The target is a transposase IS110-like N-terminal domain-containing protein from ecological metagenomes.

Target sequence: MYYIGIDVSKKDLSVFDGKKDLKFINKEGLKSFKKYLKKKVNFSDLVITFEPTGVYSLYLKEFCAKNSIKAYIVNPKKSHNFTRALGKRSKTDKIDARILYQFHKLIDLKVSSSR

Starting nanobody, numbered sequentially along the chain: QVQLVESGGGLVQAGGSLTLSCVASGRTSSINLMGWFRQAPGKEREFVAAINLSGGSTNYADSVKGRFTISRDDAKNTVYLQMNSLKPEETAVYYCAAFTERRHGFLYLIEVYWGQGTQVTVSS

This is the structural model for those sequences.
Amino acid sequence: MYYIGIDVSKKDLSVFDGKKDLKFINKEGLKSFKKYLKKKVNFSDLVITFEPTGVYSLYLKEFCAKNSIKAYIVNPKKSHNFTRALGKRSKTDKIDARILYQFHKLIDLKVSSSR
Amino acid sequence: QVQLVESGGGLVQAGGSLTLSCVASGRTSSINLMGWFRQAPGKEREFVAAINLSGGSTNYADSVKGRFTISRDDAKNTVYLQMNSLKPEETAVYYCAAFTERRHGFLYLIEVYWGQGTQVTVSS
Repeated sequence: MYYIGIDVSKKDLSVFDGKKDLKFINKEGLKSFKKYLKKKVNFSDLVITFEPTGVYSLYLKEFCAKNSIKAYIVNPKKSHNFTRALGKRSKTDKIDARILYQFHKLIDLKVSSSR
Repeated sequence: QVQLVESGGGLVQAGGSLTLSCVASGRTSSINLMGWFRQAPGKEREFVAAINLSGGSTNYADSVKGRFTISRDDAKNTVYLQMNSLKPEETAVYYCAAFTERRHGFLYLIEVYWGQGTQVTVSS
């Protein structure tokens, strides 16, 4: 399985593919992103993880659905002091995409057990 | 709708051991996965260990393999992290996390619940 973490903002998709940090323009850059992905992997082996960011993440969500790409949409639920426990997100989107990429260790565990 | 309460943190000397506990309450039947993350001051939060609650499969960060063990007690909705041979660089706030999953075709909707964290301090 090939895992990608994406931090979605209004302007950009900040992508971590396990080795490189990449940026694509949100919405308009999805064609370029698709070309990049097709050079790397069959979409049946691809898993993309991102947080919902309201309307700005809908373009990526639709992209994954239309291209039959597995998307793990991770919604952090608040428990007491959740915001304090995680700290504030870095302004650099690269850090957030790398955290979402690291989520794959949990995804791998679920895939191997859930058959 | 899920609450997580960690316990077992504290001060320990290097080479020592601690056991962390995380009790889940609320809508626990929807939880598929539980795990532990940690965050040292000024550092990124990092994965430590996870356990799949359906089959018991486990995964560990490379830095803790062979020293840490994650386990569960399904009757108590509790997961444990046994930490042996602790090193000073493992000083951090340790957070329990629980994950639920719903599927819509190729979309996997993941809800992550976090505890408040428990401080582990390893002195040399």

Every structure and binding effect described here comes from computation, not from measurement.

We begin with the starting nanobody as our reference and try L107→Y in CDR3, where the leucine rests against K61 on a target helix. Should this swap be made, recognition of the target is predicted to deteriorate sharply. The variant has no reliable bound pose, so we can only infer that an aromatic ring suits this spot less well than leucine.

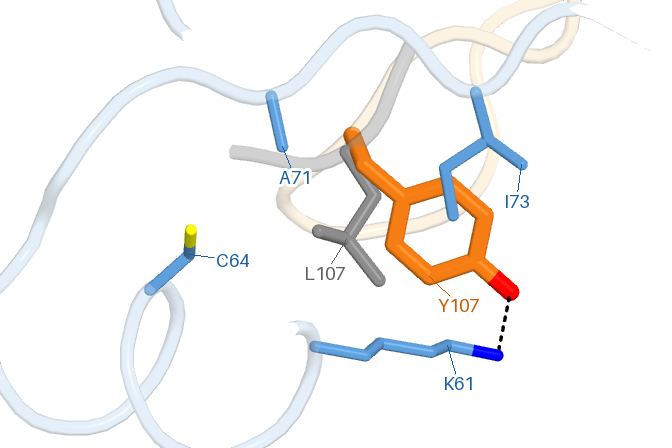
L107→Y near target K61, C64, A71 and I73, with the old side chain gray, the new one orange and target residues blue. In every panel, a dashed line is a polar contact in that particular model; the description keeps to bonds found in a majority of the models.

Next is N52→R in CDR2. The asparagine touches target L109 and hydrogen-bonds to target S113. We evaluate the swap for its effect on binding, and the computed call is neutral. The arginine gives up both contacts and lies against target K110, which binder L33 no longer reaches. This looks like an even trade, and the reference stays.

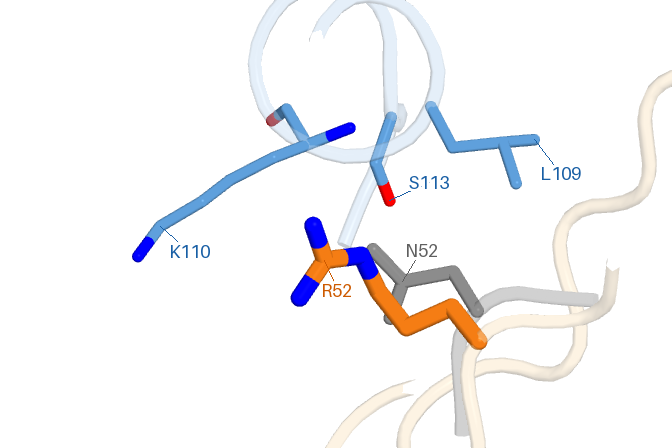
N52→R with target L109, K110 and S113.

Now we pair E111→D and V112→I in CDR3. The glutamate forms a salt bridge with target K77, while the valine touches target V74 and makes backbone hydrogen bonds to N75 and K77. With both in place, the binder is predicted to match the reference. The salt bridge and backbone bonds survive, presumably because the swaps are conservative. The isoleucine also reaches target F103, with no net gain for the pair.

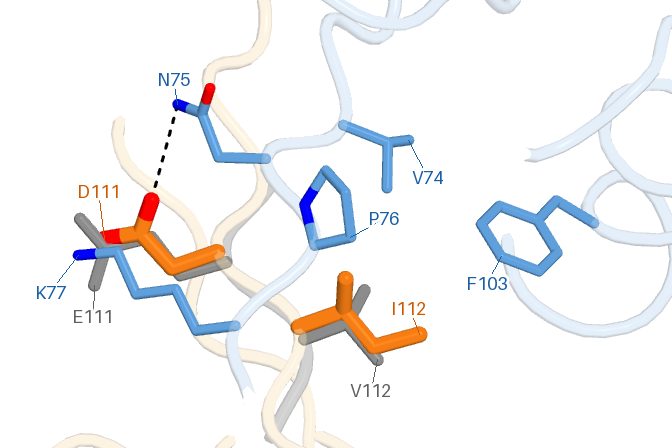
V112→I and E111→D with target V74, N75, P76, K77 and F103.

In CDR1, N32→W replaces an asparagine that only grazes target K110. Assuming the binder acquires it, the complex is expected to be as stable as before. The tryptophan contacts target L106 and K110, but the pose shifts. Binder F37 and F47 leave target L106, and F37 moves to target F82 and A85. The gains and losses appear to cancel.

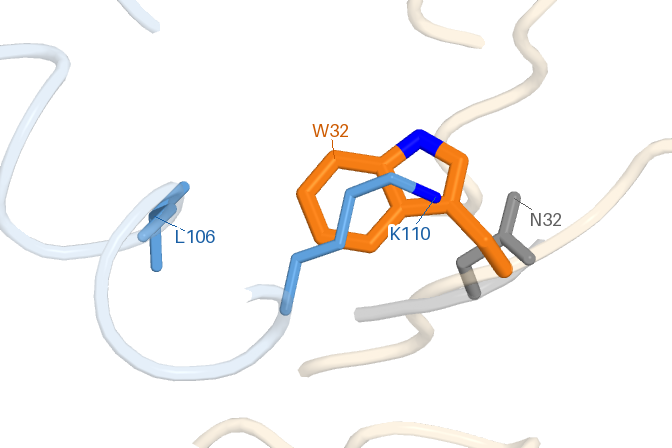
N32→W with target L106 and K110.

Back in CDR2, I51→R changes a residue that just brushes target L109. Engineered into the reference, it preserves predicted binding. The arginine makes equally little contact, which probably explains why so different a side chain is tolerated.

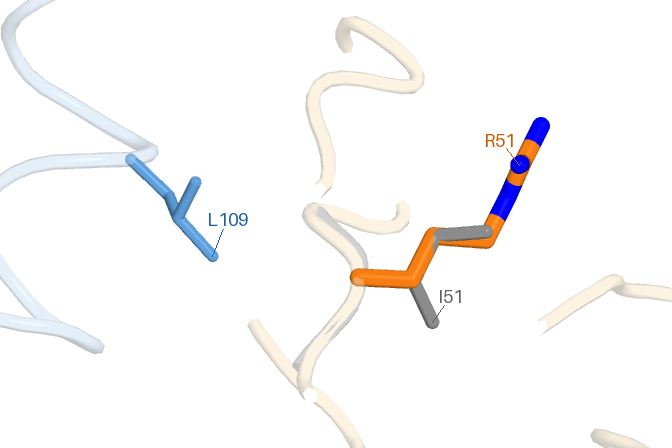
I51→R with target L109.

R103→Y alters a CDR3 arginine with no consistent target contact. For predicted binding, this swap is very harmful. The model cannot place the variant with confidence, and the contacts do not explain why. An effect on the loop's shape is one possibility.

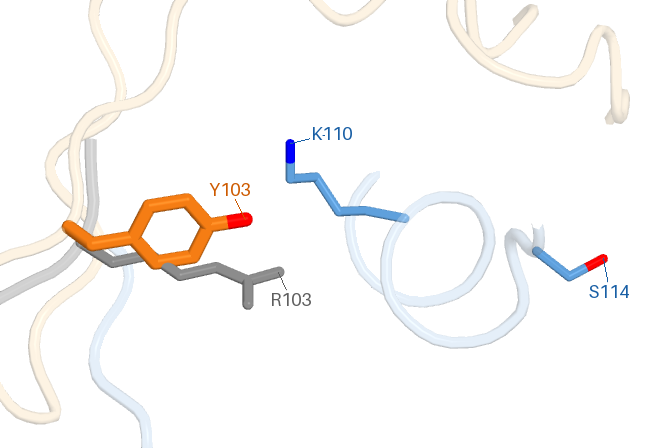
R103→Y with target K110 and S114.

The next variant combines N59→G in CDR2 with Y113→R in CDR3. The asparagine hydrogen-bonds to the backbone of target K105 and touches target L109, and the tyrosine lies along target K77. Should both swaps be made, recognition is expected to deteriorate greatly. No dependable pose emerges. Glycine cannot make that side-chain hydrogen bond, and arginine would put a positive charge beside a lysine, so either could be responsible.

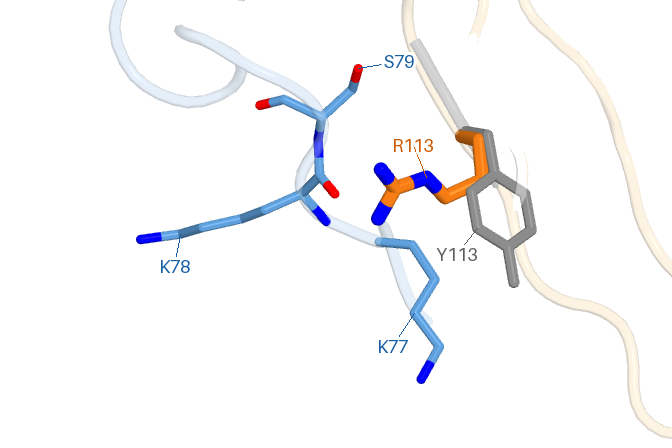
Y113→R, laid onto the earlier design's pose, with target K77, K78 and S79.

Here Y113→R, at the tyrosine beside target K77, comes with I110→S. The isoleucine contacts target Y72, V74 and F103, and its backbone pairs with target I73 and N75. The predicted call on binding is strongly unfavorable, again without a trustworthy pose. A small polar serine would leave that hydrophobic patch poorly covered. However, both variants carrying R113 fare badly, so we cannot single out the serine.

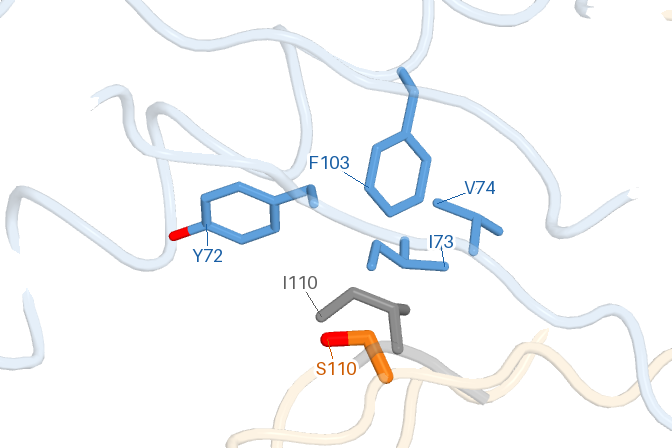
I110→S, laid onto the earlier design's pose, with target Y72, I73, V74 and F103.

E111→W changes the CDR3 glutamate that forms the salt bridge to target K77. With tryptophan in place, the binder is predicted to underperform the reference, and its pose is uncertain. Since aspartate was tolerated here, the lost negative charge is a plausible cause, though the added bulk may matter too.

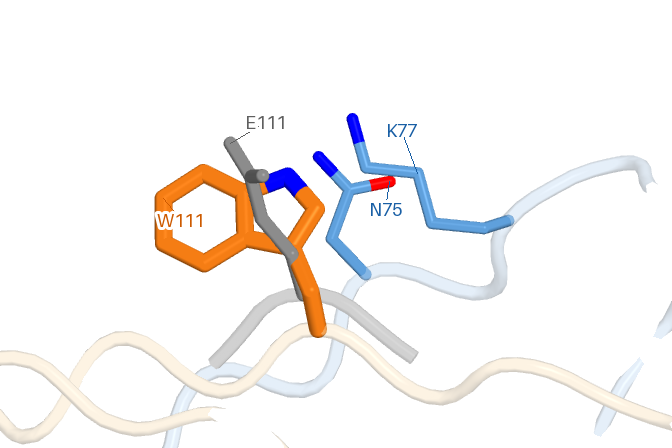
E111→W with target N75 and K77.

We turn to L33→V in CDR1, together with T58→N in CDR2. The leucine touches target L106, L109 and K110, while the threonine hardly meets target L109. Assuming the binder acquires both, the modelled complex is less stable. We have no reliable pose to inspect. Valine may be too short to span those target residues, but the two swaps are not separated.

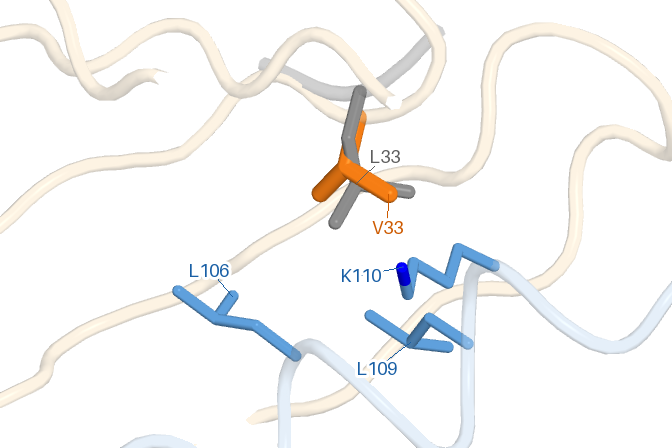
L33→V with target L106, L109 and K110.

Now consider I110→V and V112→L in CDR3. Both old residues touch target V74 and make backbone hydrogen bonds along that stretch, and the isoleucine also reaches target Y72 and F103. Engineered into the reference, the pair tightens predicted binding. The valine at 110 releases target F103, the leucine at 112 picks it up, and the backbone bonds remain. Redistributing hydrophobic bulk probably improves the fit, although neither swap can take the credit alone. This variant becomes the reference.

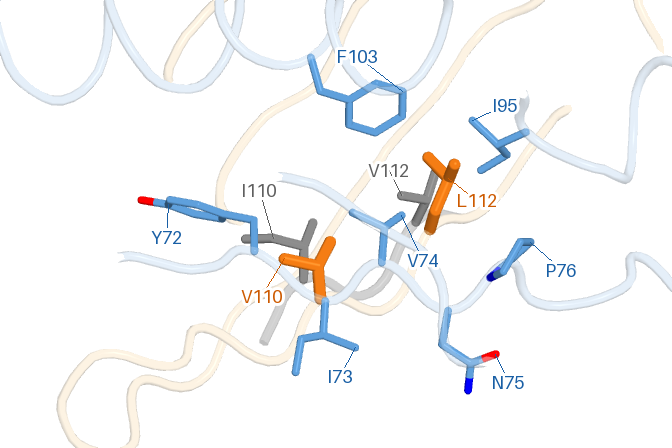
V112→L and I110→V with target Y72, I73, V74, N75, P76, I95 and F103.

Next comes L33→I in CDR1, where the leucine now contacts target L106 and K110. For binding, the swap is computed to be beneficial. Isoleucine keeps both contacts and adds target L109, although binder A50 loses touch with target L106. The two side chains are the same size, so shape is the likely reason. We carry I33 forward.

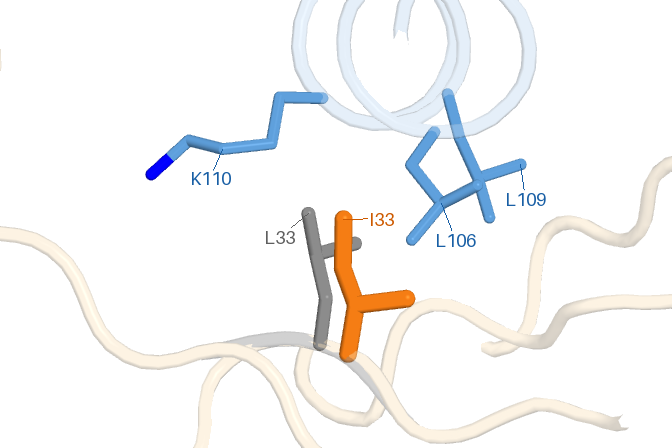
L33→I with target L106, L109 and K110.

In CDR3 we try Y108→L. The tyrosine covers target K70, A71 and Y72, and its backbone bonds to target A71 and I73. Should this swap be made, recognition is predicted to deteriorate severely. The variant finds no convincing pose, which suggests that this reference relies on the ring's broad contact with the target strand.

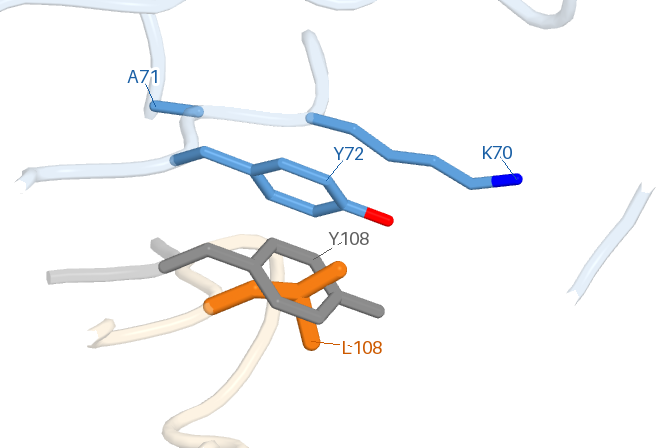
Y108→L with target K70, A71 and Y72.

The next variant joins N52→R in CDR2 with F106→L in CDR3. The asparagine touches target L109. The phenylalanine lies over target S68, I69 and K70, with a backbone bond to A71. We evaluate the pair, and the predicted call is favorable.

The arginine now hydrogen-bonds to the backbone of target L109, while the leucine keeps target S68 and the bond to A71. Binder L107 moves from target K61 to I73, binder A50 regains target L106, and framework R45 gains a backbone hydrogen bond to target Q102. Binder E101 loses its salt bridge to target K110. The nanobody seems to settle into a better fit overall. N52→R was neutral alone, but in an earlier reference, so the credit stays shared. Both swaps enter the reference.

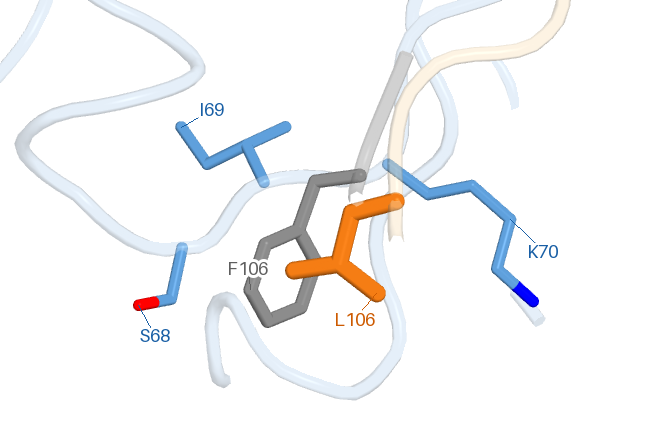
F106→L with target S68, I69 and K70.

Within CDR3, we combine L107→F and L112→I. The first leucine touches target I73. The second touches target V74 and F103, with backbone bonds to N75 and K77. With these in place, the binder is expected to underperform the reference by a wide margin.

The phenylalanine spreads over target K61, C64, A65, A71 and I73, but position 112 loses its backbone bonds, and binder R45 loses its bond to target Q102. Isoleucine at 112 was tolerated earlier, whereas tyrosine at 107 fared badly. The ring may therefore be prying the loop away, though this pair cannot prove it.

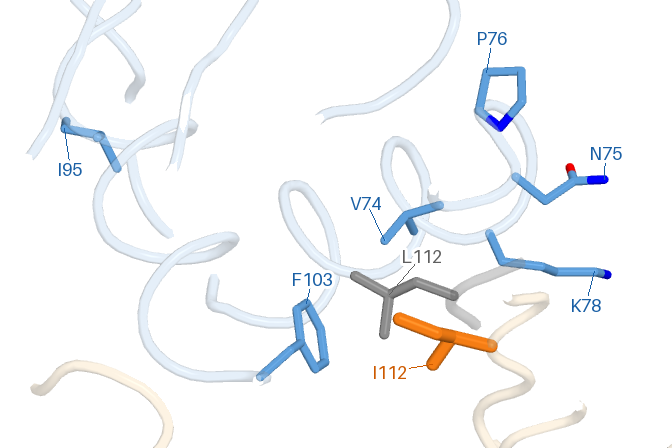
L112→I with target V74, N75, P76, K78, I95 and F103.

L112→F changes only that second leucine, the one against target V74 and F103. Assuming the binder acquires it, the complex is predicted to be much less stable. The ring keeps those contacts and the backbone bonds, and adds target I95, yet binder R45 again loses target Q102. Phenylalanine may be too bulky to let the rest of the nanobody seat properly.

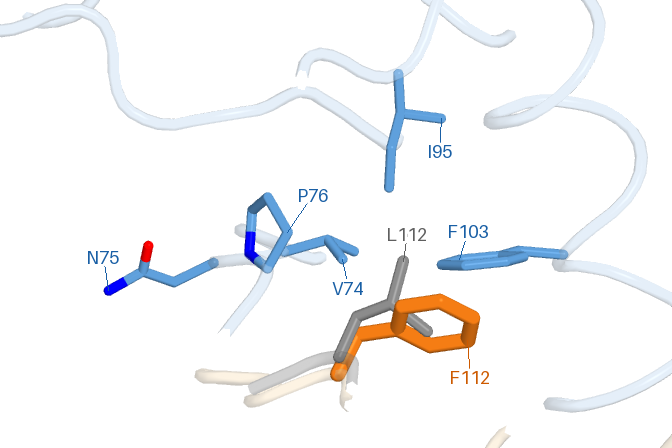
L112→F with target V74, N75, P76, I95 and F103.

One position along, Y113→L replaces the tyrosine lying against target K77. Engineered into the reference, it loosens predicted binding. Leucine touches target K77 and S79, but binder F37 and A50 lose target L106, and the bond from binder R45 to target Q102 disappears. The tyrosine may help hold an orientation that supports these distant contacts.

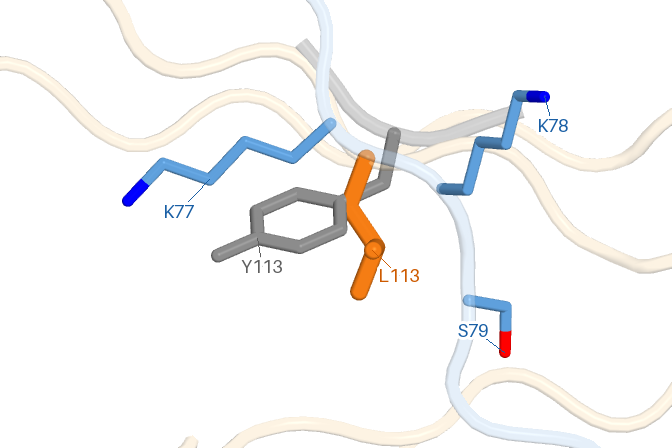
Y113→L with target K77, K78 and S79.

We return to Y108→L, now in a reference carrying R52 and L106. The tyrosine touches target K70 and Y72, with backbone bonds to A71 and I73. For predicted binding, the swap is highly beneficial, and we keep it. Leucine retains target Y72 and both backbone bonds, and gives up K70, which hardly explains so large a gain.

The same swap was very damaging before N52→R and F106→L arrived. Perhaps the reseated loop, with a smaller residue at 106, now fits better without the ring. A swap's value can reverse when other positions change.

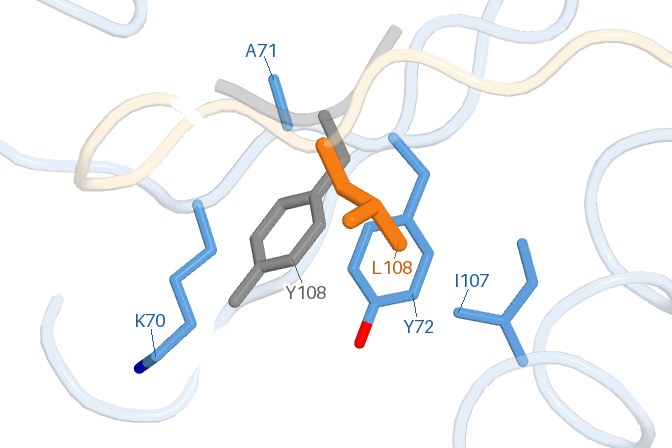
Y108→L with target K70, A71, Y72 and I107.

That variant is the best overall. It carries L33→I, N52→R, F106→L, Y108→L, I110→V and V112→L, has a confidently modelled interface, and is predicted to bind far better than the starting nanobody.

Final sequence: QVQLVESGGGLVQAGGSLTLSCVASGRTSSINIMGWFRQAPGKEREFVAAIRLSGGSTNYADSVKGRFTISRDDAKNTVYLQMNSLKPEETAVYYCAAFTERRHGLLLLVELYWGQGTQVTVSS

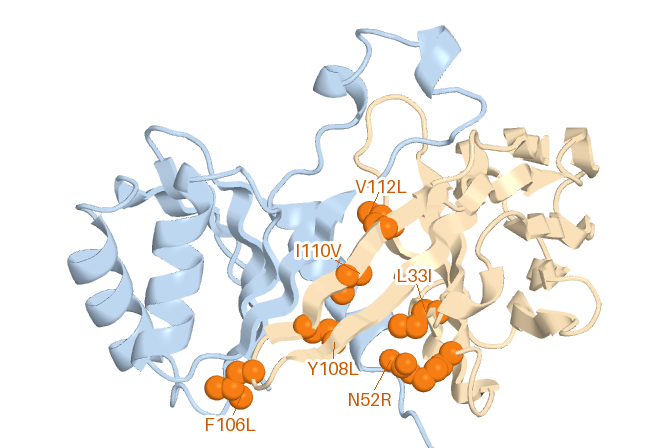
The final complex, with the target pale blue, the binder pale orange and side chains that differ from the start as orange spheres.

So what does this target want? The predictions favor a CDR3 that runs alongside the target strand, with binder positions 106, 108, 110 and 112 making backbone hydrogen bonds to target A71, I73, N75 and K77. They favor medium-sized aliphatic side chains there: leucine at 106 through 109, valine at 110 and leucine at 112. Leucine at 108 is favored only alongside R52 and L106. Next to target K77, they favor an acidic residue at binder 111 and tyrosine at 113.

The other anchor is the target helix bearing F103 and L106, together with the loop after it. Here the final model has hydrophobic cover from binder I33, F37, F47, A50 and F99, while binder R45, R52 and N59 supply hydrogen bonds.

The predictions argue against aromatic rings at binder 107, 111 and 112, against leucine at 113, and against tyrosine at 103, even though the original arginine has no steady contact. Arginine at 113, serine at 110, glycine at 59 and valine at 33 are suspect, but appear only in paired swaps. Throughout, extra contacts at one residue seem to matter less than keeping the strand pairing and the helix contacts seated together.